The target is NADH:ubiquinone oxidoreductase intermediate-associated protein 30 domain-containing protein from Lewinella sp. 4G2.

Target sequence: MTNKTSGLRTITDFTDNNLGWSIQDDRVMGGVSRGNAELTETGHLRFWGTVSLENNGGFSSVQSNYDQTYDLEGTKKFVLRVKGDGKDYTFRVKRARSERHSYAHTFPTTGEWETVEIPFGELTPTFRGYTPNLPAYAGEPINQLRFLIGNKKPQDFELLVDRVGVE

Starting minibinder: MLSDAEIVEIVYDAKEARGELAKLPKDPSARPLDPAFLLRLYRGGESGVSPDDFTPVEQRFIRDFLREARELRAAAEAAARR

Every structure and outcome below is a computed prediction, not a laboratory measurement.

Binder L41, in helix 2, only grazes target N56. Is the L41D candidate predicted to bind more tightly than the starting design?

Prediction: No, far less tightly. The candidate cannot be placed on the target with confidence, so contacts offer no explanation. A charge at this hydrophobic position may disturb the binder's own packing. The start remains the working design.

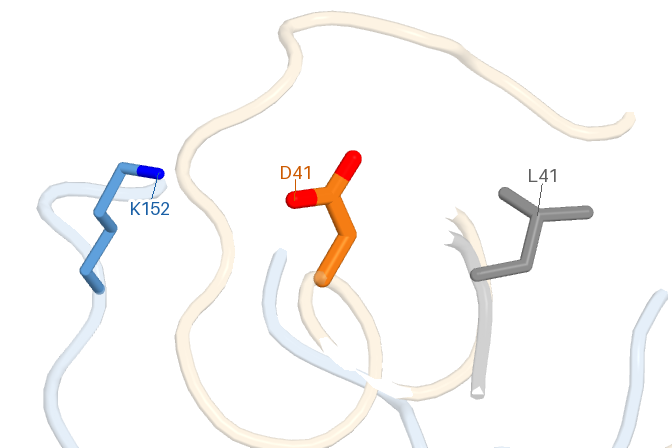
L41D near target K152, overlaid on the earlier pose, with the old side chain gray, the new one orange and the target blue. Only one of the repeated predictions is pictured each time, with dashes for its possible hydrogen bonds; a bond that most other predictions lack is treated as absent in the text.

In binder helix 2, R40 hydrogen-bonds to the target's G129 backbone and L41 grazes N56. In helix 3, R70 lies against target N55 and N56. Is R40V with L41Y and R70N an expected gain, loss or neutral change for binding?

Prediction: Loss. V40 has no lasting contact, Y41 still only grazes N56, and N70 hydrogen-bonds to N56 but leaves N55. Losing the arginines' reach may matter, though no edit is isolated.

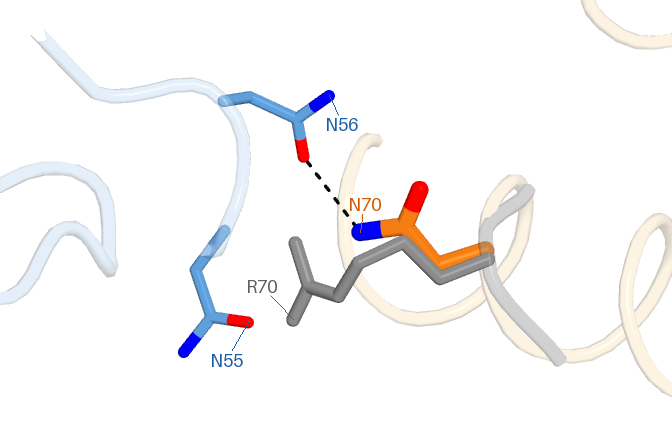
R70N with target N55 and N56.

Binder loop residue F54 rests against target M29 and R128. How would F54D change the modelled interaction?

Prediction: It likely wouldn't change it, and F54 stays. D54 gives up M29 but forms salt bridges with target R100 and R128, while binder G48 and S50 lose hydrogen bonds. The gains and losses plausibly cancel.

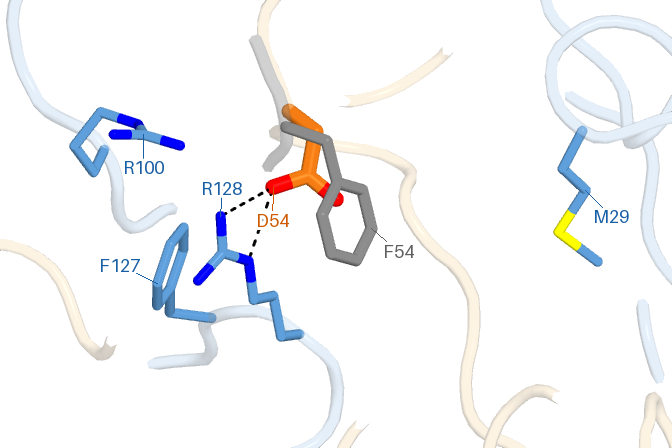
F54D with target M29, R100, F127 and R128.

Binder loop residue P51 sits against target V28 and F59. Does P51M favour or disfavour predicted binding?

Prediction: Disfavours it. M51 touches V28 and M29 of the target but not F59, and binder F54 and I62 both lose M29. The longer side chain may displace its neighbours, and the loop may miss proline's rigidity.

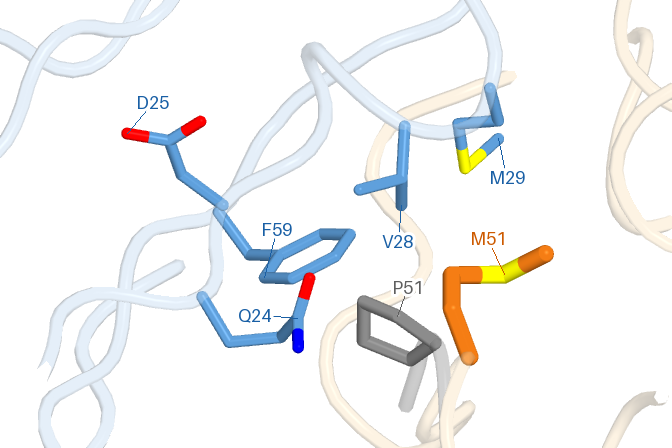
P51M with target Q24, D25, V28, M29 and F59.

Binder loop residue E46 makes only glancing contact with target F59 and G129. Would E46M be expected to make binding worse or better?

Prediction: Far better, and E46M enters the working design. M46 nestles against target D26, M29, N56 and G57, pairing its backbone with those of the last two. Binder S47 gains contacts with target G58, G150 and K152, although binder G45, G48 and R63 lose hydrogen bonds. An uncharged, flexible chain probably fits where D26 would repel glutamate.

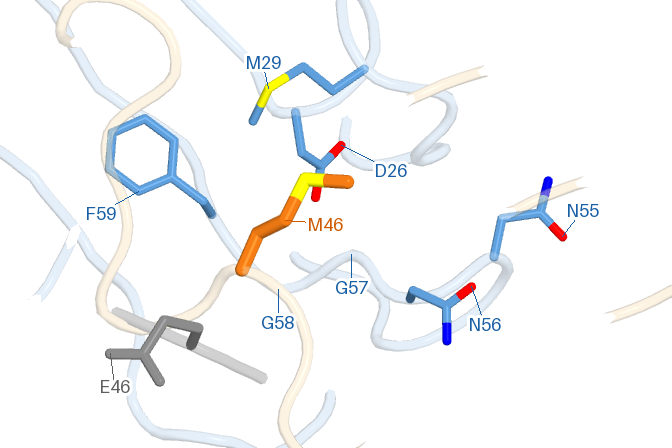
E46M with target D26, M29, N55, N56, G57, G58 and F59.

Binder loop residue S50 touches target F59 and hydrogen-bonds to R146. True or false: S50D weakens predicted binding?

Prediction: False, it strengthens it, and S50D is carried forward. D50 keeps F59 and forms salt bridges with target R92 and R146, while binder E58 gains one with target R100. A short acidic side chain appears well matched to the two neighbouring arginines.

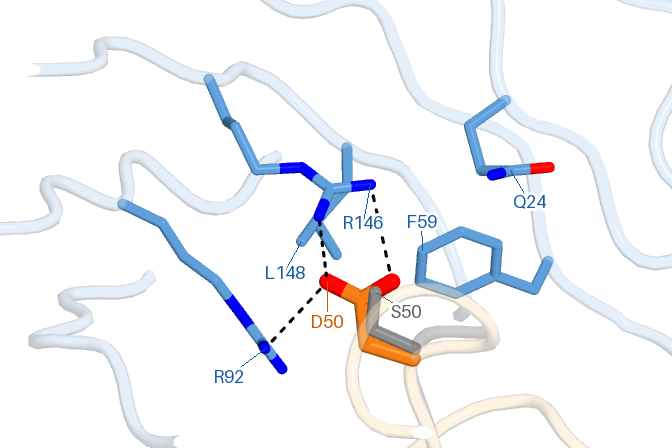
S50D with target Q24, F59, R92, R146 and L148.

Binder D4 and D13, in helix 1, have no lasting target contact. Loop residue R31 leans on target Y130 and hydrogen-bonds through its backbone to R128. Is a candidate with D4P, D13E and R31P predicted to bind more tightly than the working design?

Prediction: No, about as tightly, so it is set aside. P31 keeps the backbone bond and exchanges Y130 for target F127, while binder R40 picks up Y130. This may be an even trade, or the edits may offset one another.

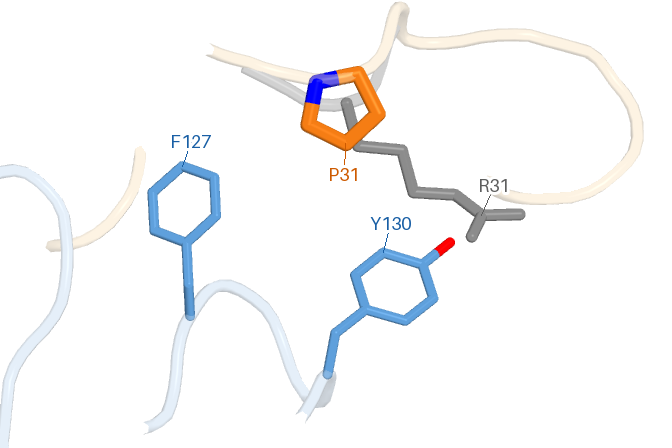
R31P with target F127 and Y130.

Binder loop residue D53 lies against target F127 and R128. Its backbone hydrogen-bonds to R100 and R128, and its side chain to the R128 backbone. Is D53Y a gain, loss or neutral for computed binding?

Prediction: A large loss. Y53 adds contacts with target H101, S102 and T126, but the bond to the R128 backbone disappears, and binder R40, S47 and V49 lose contacts. Extra surface apparently cannot replace a small acid positioned between two arginines.

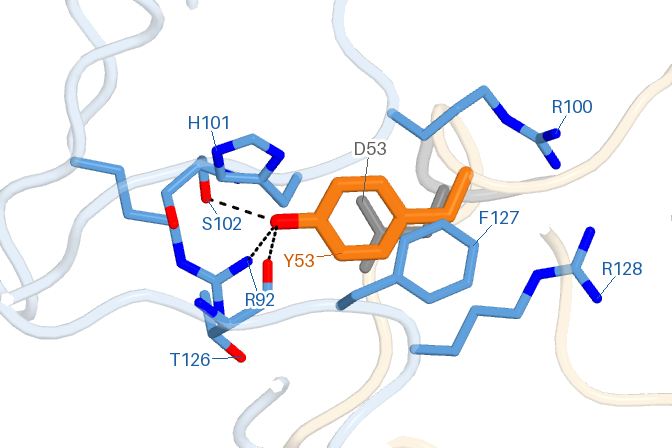
D53Y with target R92, R100, H101, S102, T126, F127 and R128.

Binder loop residues R31, V49 and F54 all contact target R128, with R31 also touching Y130 and F54 touching M29. How would R31V, V49N and F54W together change the modelled interaction?

Prediction: They would weaken it greatly. The binder adopts a different pose, in which none of the new residues holds a target contact. Changing several partners of R128 at once may undo that patch, but no single edit can be blamed.

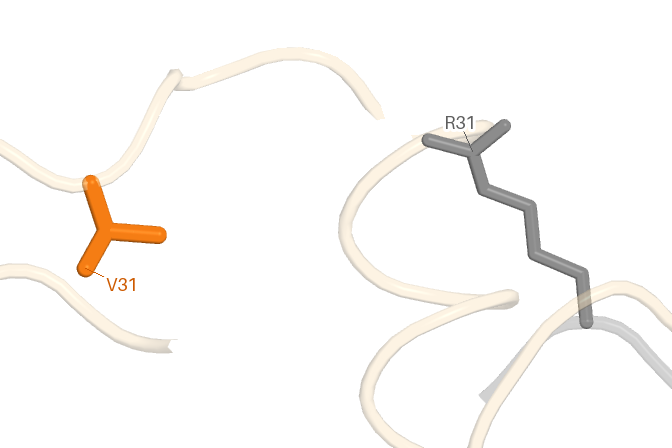
R31V, with the earlier binder overlaid on the candidate's pose and no target residue near enough to draw.

Binder R70, in helix 3, rests on target N55 and hydrogen-bonds to its backbone and to N56. Does R70W favour or disfavour predicted binding?

Prediction: Disfavours it. W70 touches both asparagines and still bonds to N56, but loses the bond to the N55 backbone. Arginine's flexibility and multiple hydrogen-bond donors probably suit this polar loop better than a rigid ring does.

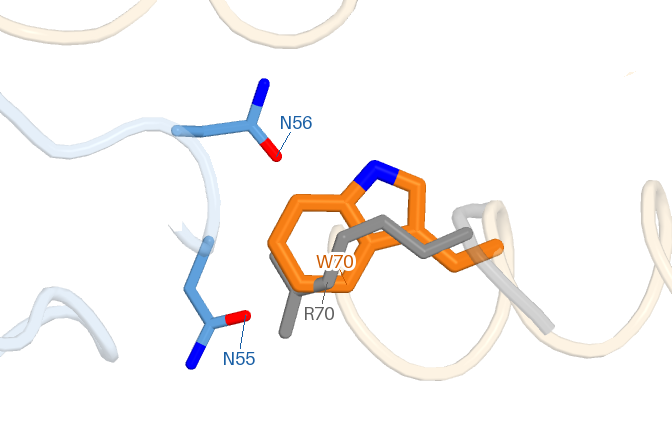
R70W with target N55 and N56.

In the binder's loops, R31 contacts target R128 and Y130, and M46 contacts D26, M29, N56 and G57. Binder I62, in helix 3, touches M29. Would R31K, M46I and I62V make expected binding worse or better?

Prediction: Worse. K31 loses the bond to R128, I46 loses its fit against N56 and its backbone bond to G57, and V62 retains M29. Binder R40 also lets go of target G129. Branching near the backbone may fit poorly at 46, though the edits are not separated.

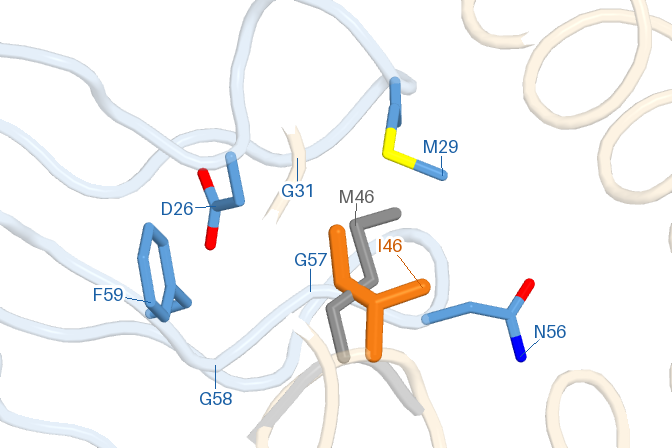
M46I with target D26, M29, G31, N56, G57, G58 and F59.

Binder D4, early in helix 1, makes no consistent target contact. True or false: D4P alone weakens predicted binding?

Prediction: False; it barely shifts, and D4 stays. P4 likewise has no steady partner, and a new contact between binder R40 and target Y130 brings no evident benefit. Proline is often tolerated at the start of a helix, which may apply here.

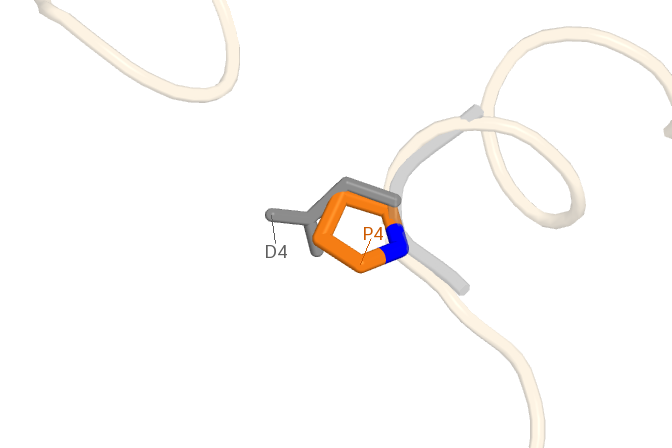
D4P, with no target residue near enough to draw.

Binder D13 and K15, in helix 1, lack steady target partners, while loop residue R31 contacts target R128 and Y130. Is a candidate with D13E, K15L and R31P predicted to bind more tightly than the working design?

Prediction: Yes, more tightly, and all three edits are kept. P31 meets target F127 and retains the backbone bond to R128, while binder R40 now touches and hydrogen-bonds to Y130. Neither E13 nor L15 engages the target. Since D13E and R31P give no gain alongside D4P, K15L may contribute, perhaps by stabilizing the fold, but it is not tested alone.

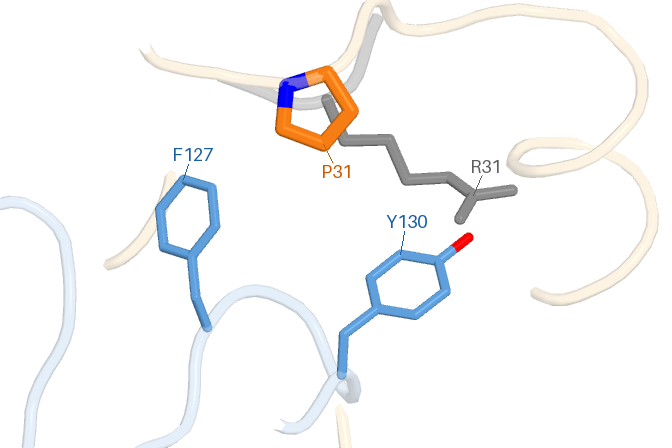
R31P beside target F127 and Y130.

Binder loop residue D53 still touches target F127 and hydrogen-bonds with R100 and R128. Is D53L a gain, loss or neutral for computed binding?

Prediction: A large loss. L53 lies against target R100, H101 and F127 and keeps the backbone bond to R100, but loses R128 entirely. Binder V49, D50 and P51 also shed contacts. As with tyrosine, the likely cause is removal of the carboxylate that secures this loop.

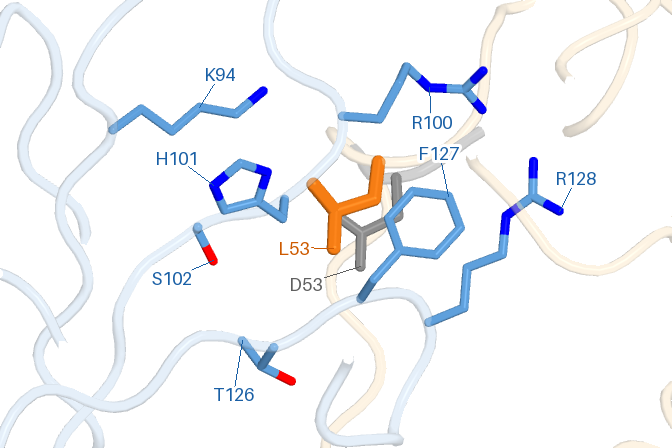
D53L with target K94, R100, H101, S102, T126, F127 and R128.

Binder R40 in helix 2 bonds to target Y130, loop residue D50 pairs with target R92 and R146, and R70 in helix 3 bonds to target N55 and N56. How would R40Q, D50N and R70A change the modelled interaction?

Prediction: They would weaken it greatly. Q40 and A70 hold no target contact. N50 still touches both arginines and hydrogen-bonds to R146, but cannot form salt bridges. Losses at three separate sites probably add up, in unknown shares.

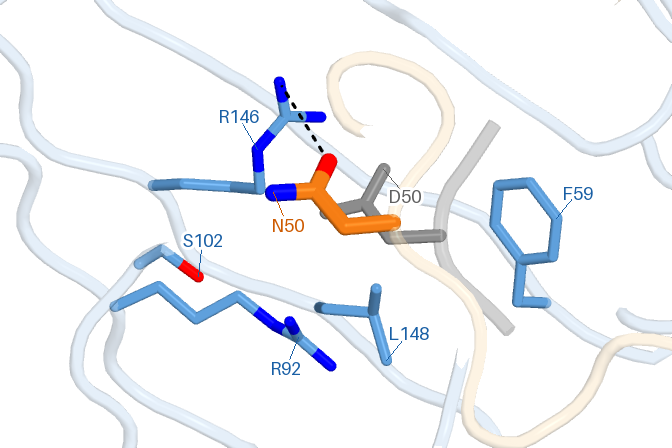
D50N with target F59, R92, S102, R146 and L148.

Binder R63, in helix 3, leans on target M29. Does R63Y favour or disfavour predicted binding?

Prediction: Neither, it seems, so R63 stays. Y63 keeps M29 and adds target G30, while binder R40 and G48 gain hydrogen bonds, to no clear effect. Either side chain may cover M29 adequately.

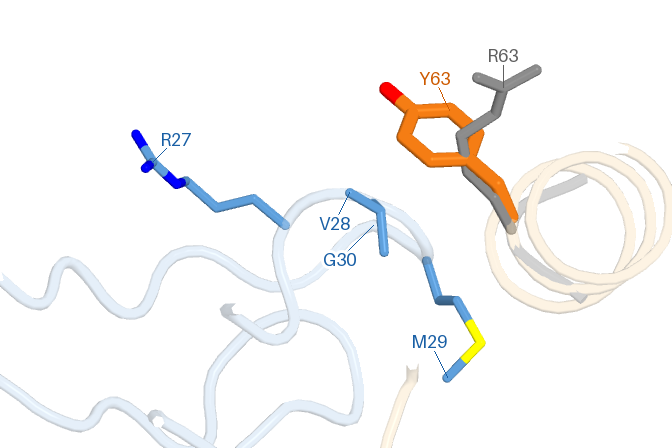
R63Y with target R27, V28, M29 and G30.

Binder loop residue M46 fits against target D26, M29, N56 and G57. Would M46T make expected binding worse or better?

Prediction: Worse. T46 touches M29 and hydrogen-bonds to the N56 backbone but loses D26 and G57, and binder S47 loses its bonds to target G58 and K152. Like isoleucine, threonine is shorter and branched, suggesting that methionine's reach and shape matter.

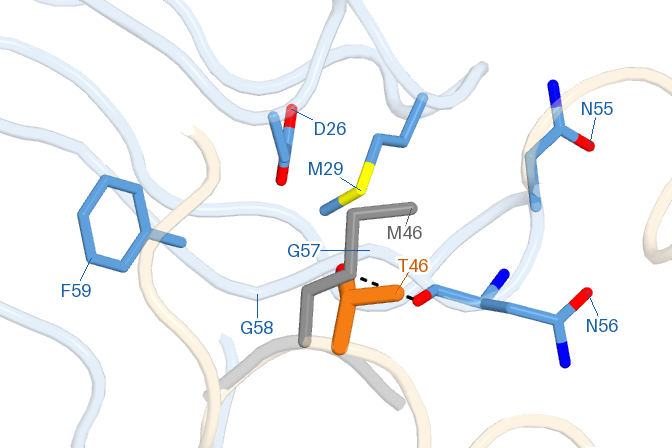
M46T with target D26, M29, N55, N56, G57, G58 and F59.

Binder loop residue S29 just brushes target R100. True or false: S29Y weakens predicted binding?

Prediction: False; it hardly changes, and S29 stays. Y29 settles against R100, but this added contact seems to contribute little, perhaps because that arginine already has acidic partners.

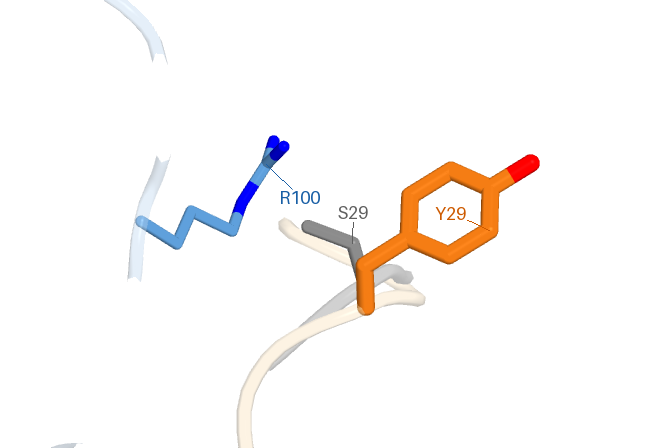
S29Y with target R100.

The best design overall carries D13E, K15L, R31P, E46M and S50D. It is predicted to bind far better than the start, with a confidently modelled interface.

Final sequence: MLSDAEIVEIVYEALEARGELAKLPKDPSAPPLDPAFLLRLYRGGMSGVDPDDFTPVEQRFIRDFLREARELRAAAEAAARR

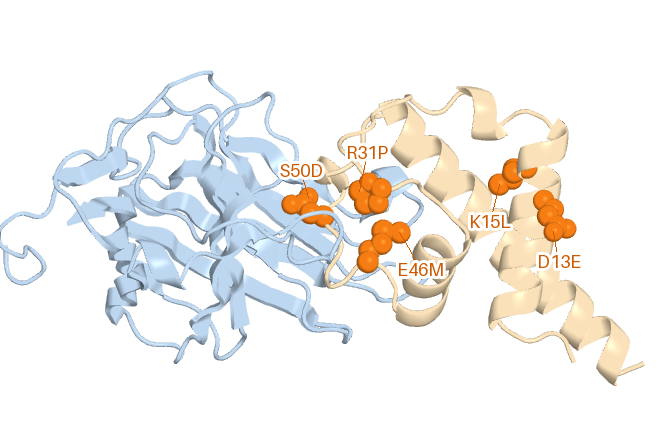
The whole final complex, with the target pale blue, the binder pale orange and side chains that differ from the start as orange spheres.

The predictions favour an interface carried by the binder loop from 46 to 54. They prefer a long, unbranched, nonpolar methionine at 46 against target D26, M29, N56 and G57, an aspartate at 50 for target R92 and R146, a proline at 51 against target V28 and F59, and an aspartate at 53 for target R128. Around that loop, they favour arginine at 70 for target N55 and N56. Binder P31 and R40 cover target F127 and Y130, though their support comes only from combined edits.

The predictions argue against tyrosine or leucine at binder position 53, aspartate at 41, short branched residues at 46, methionine at 51, tryptophan at 70, and stripping several charged contacts together. The single edits at 4, 29, 54 and 63 make little difference. Matching the target's charges and satisfying its exposed backbone appear to count for more than simply touching more surface.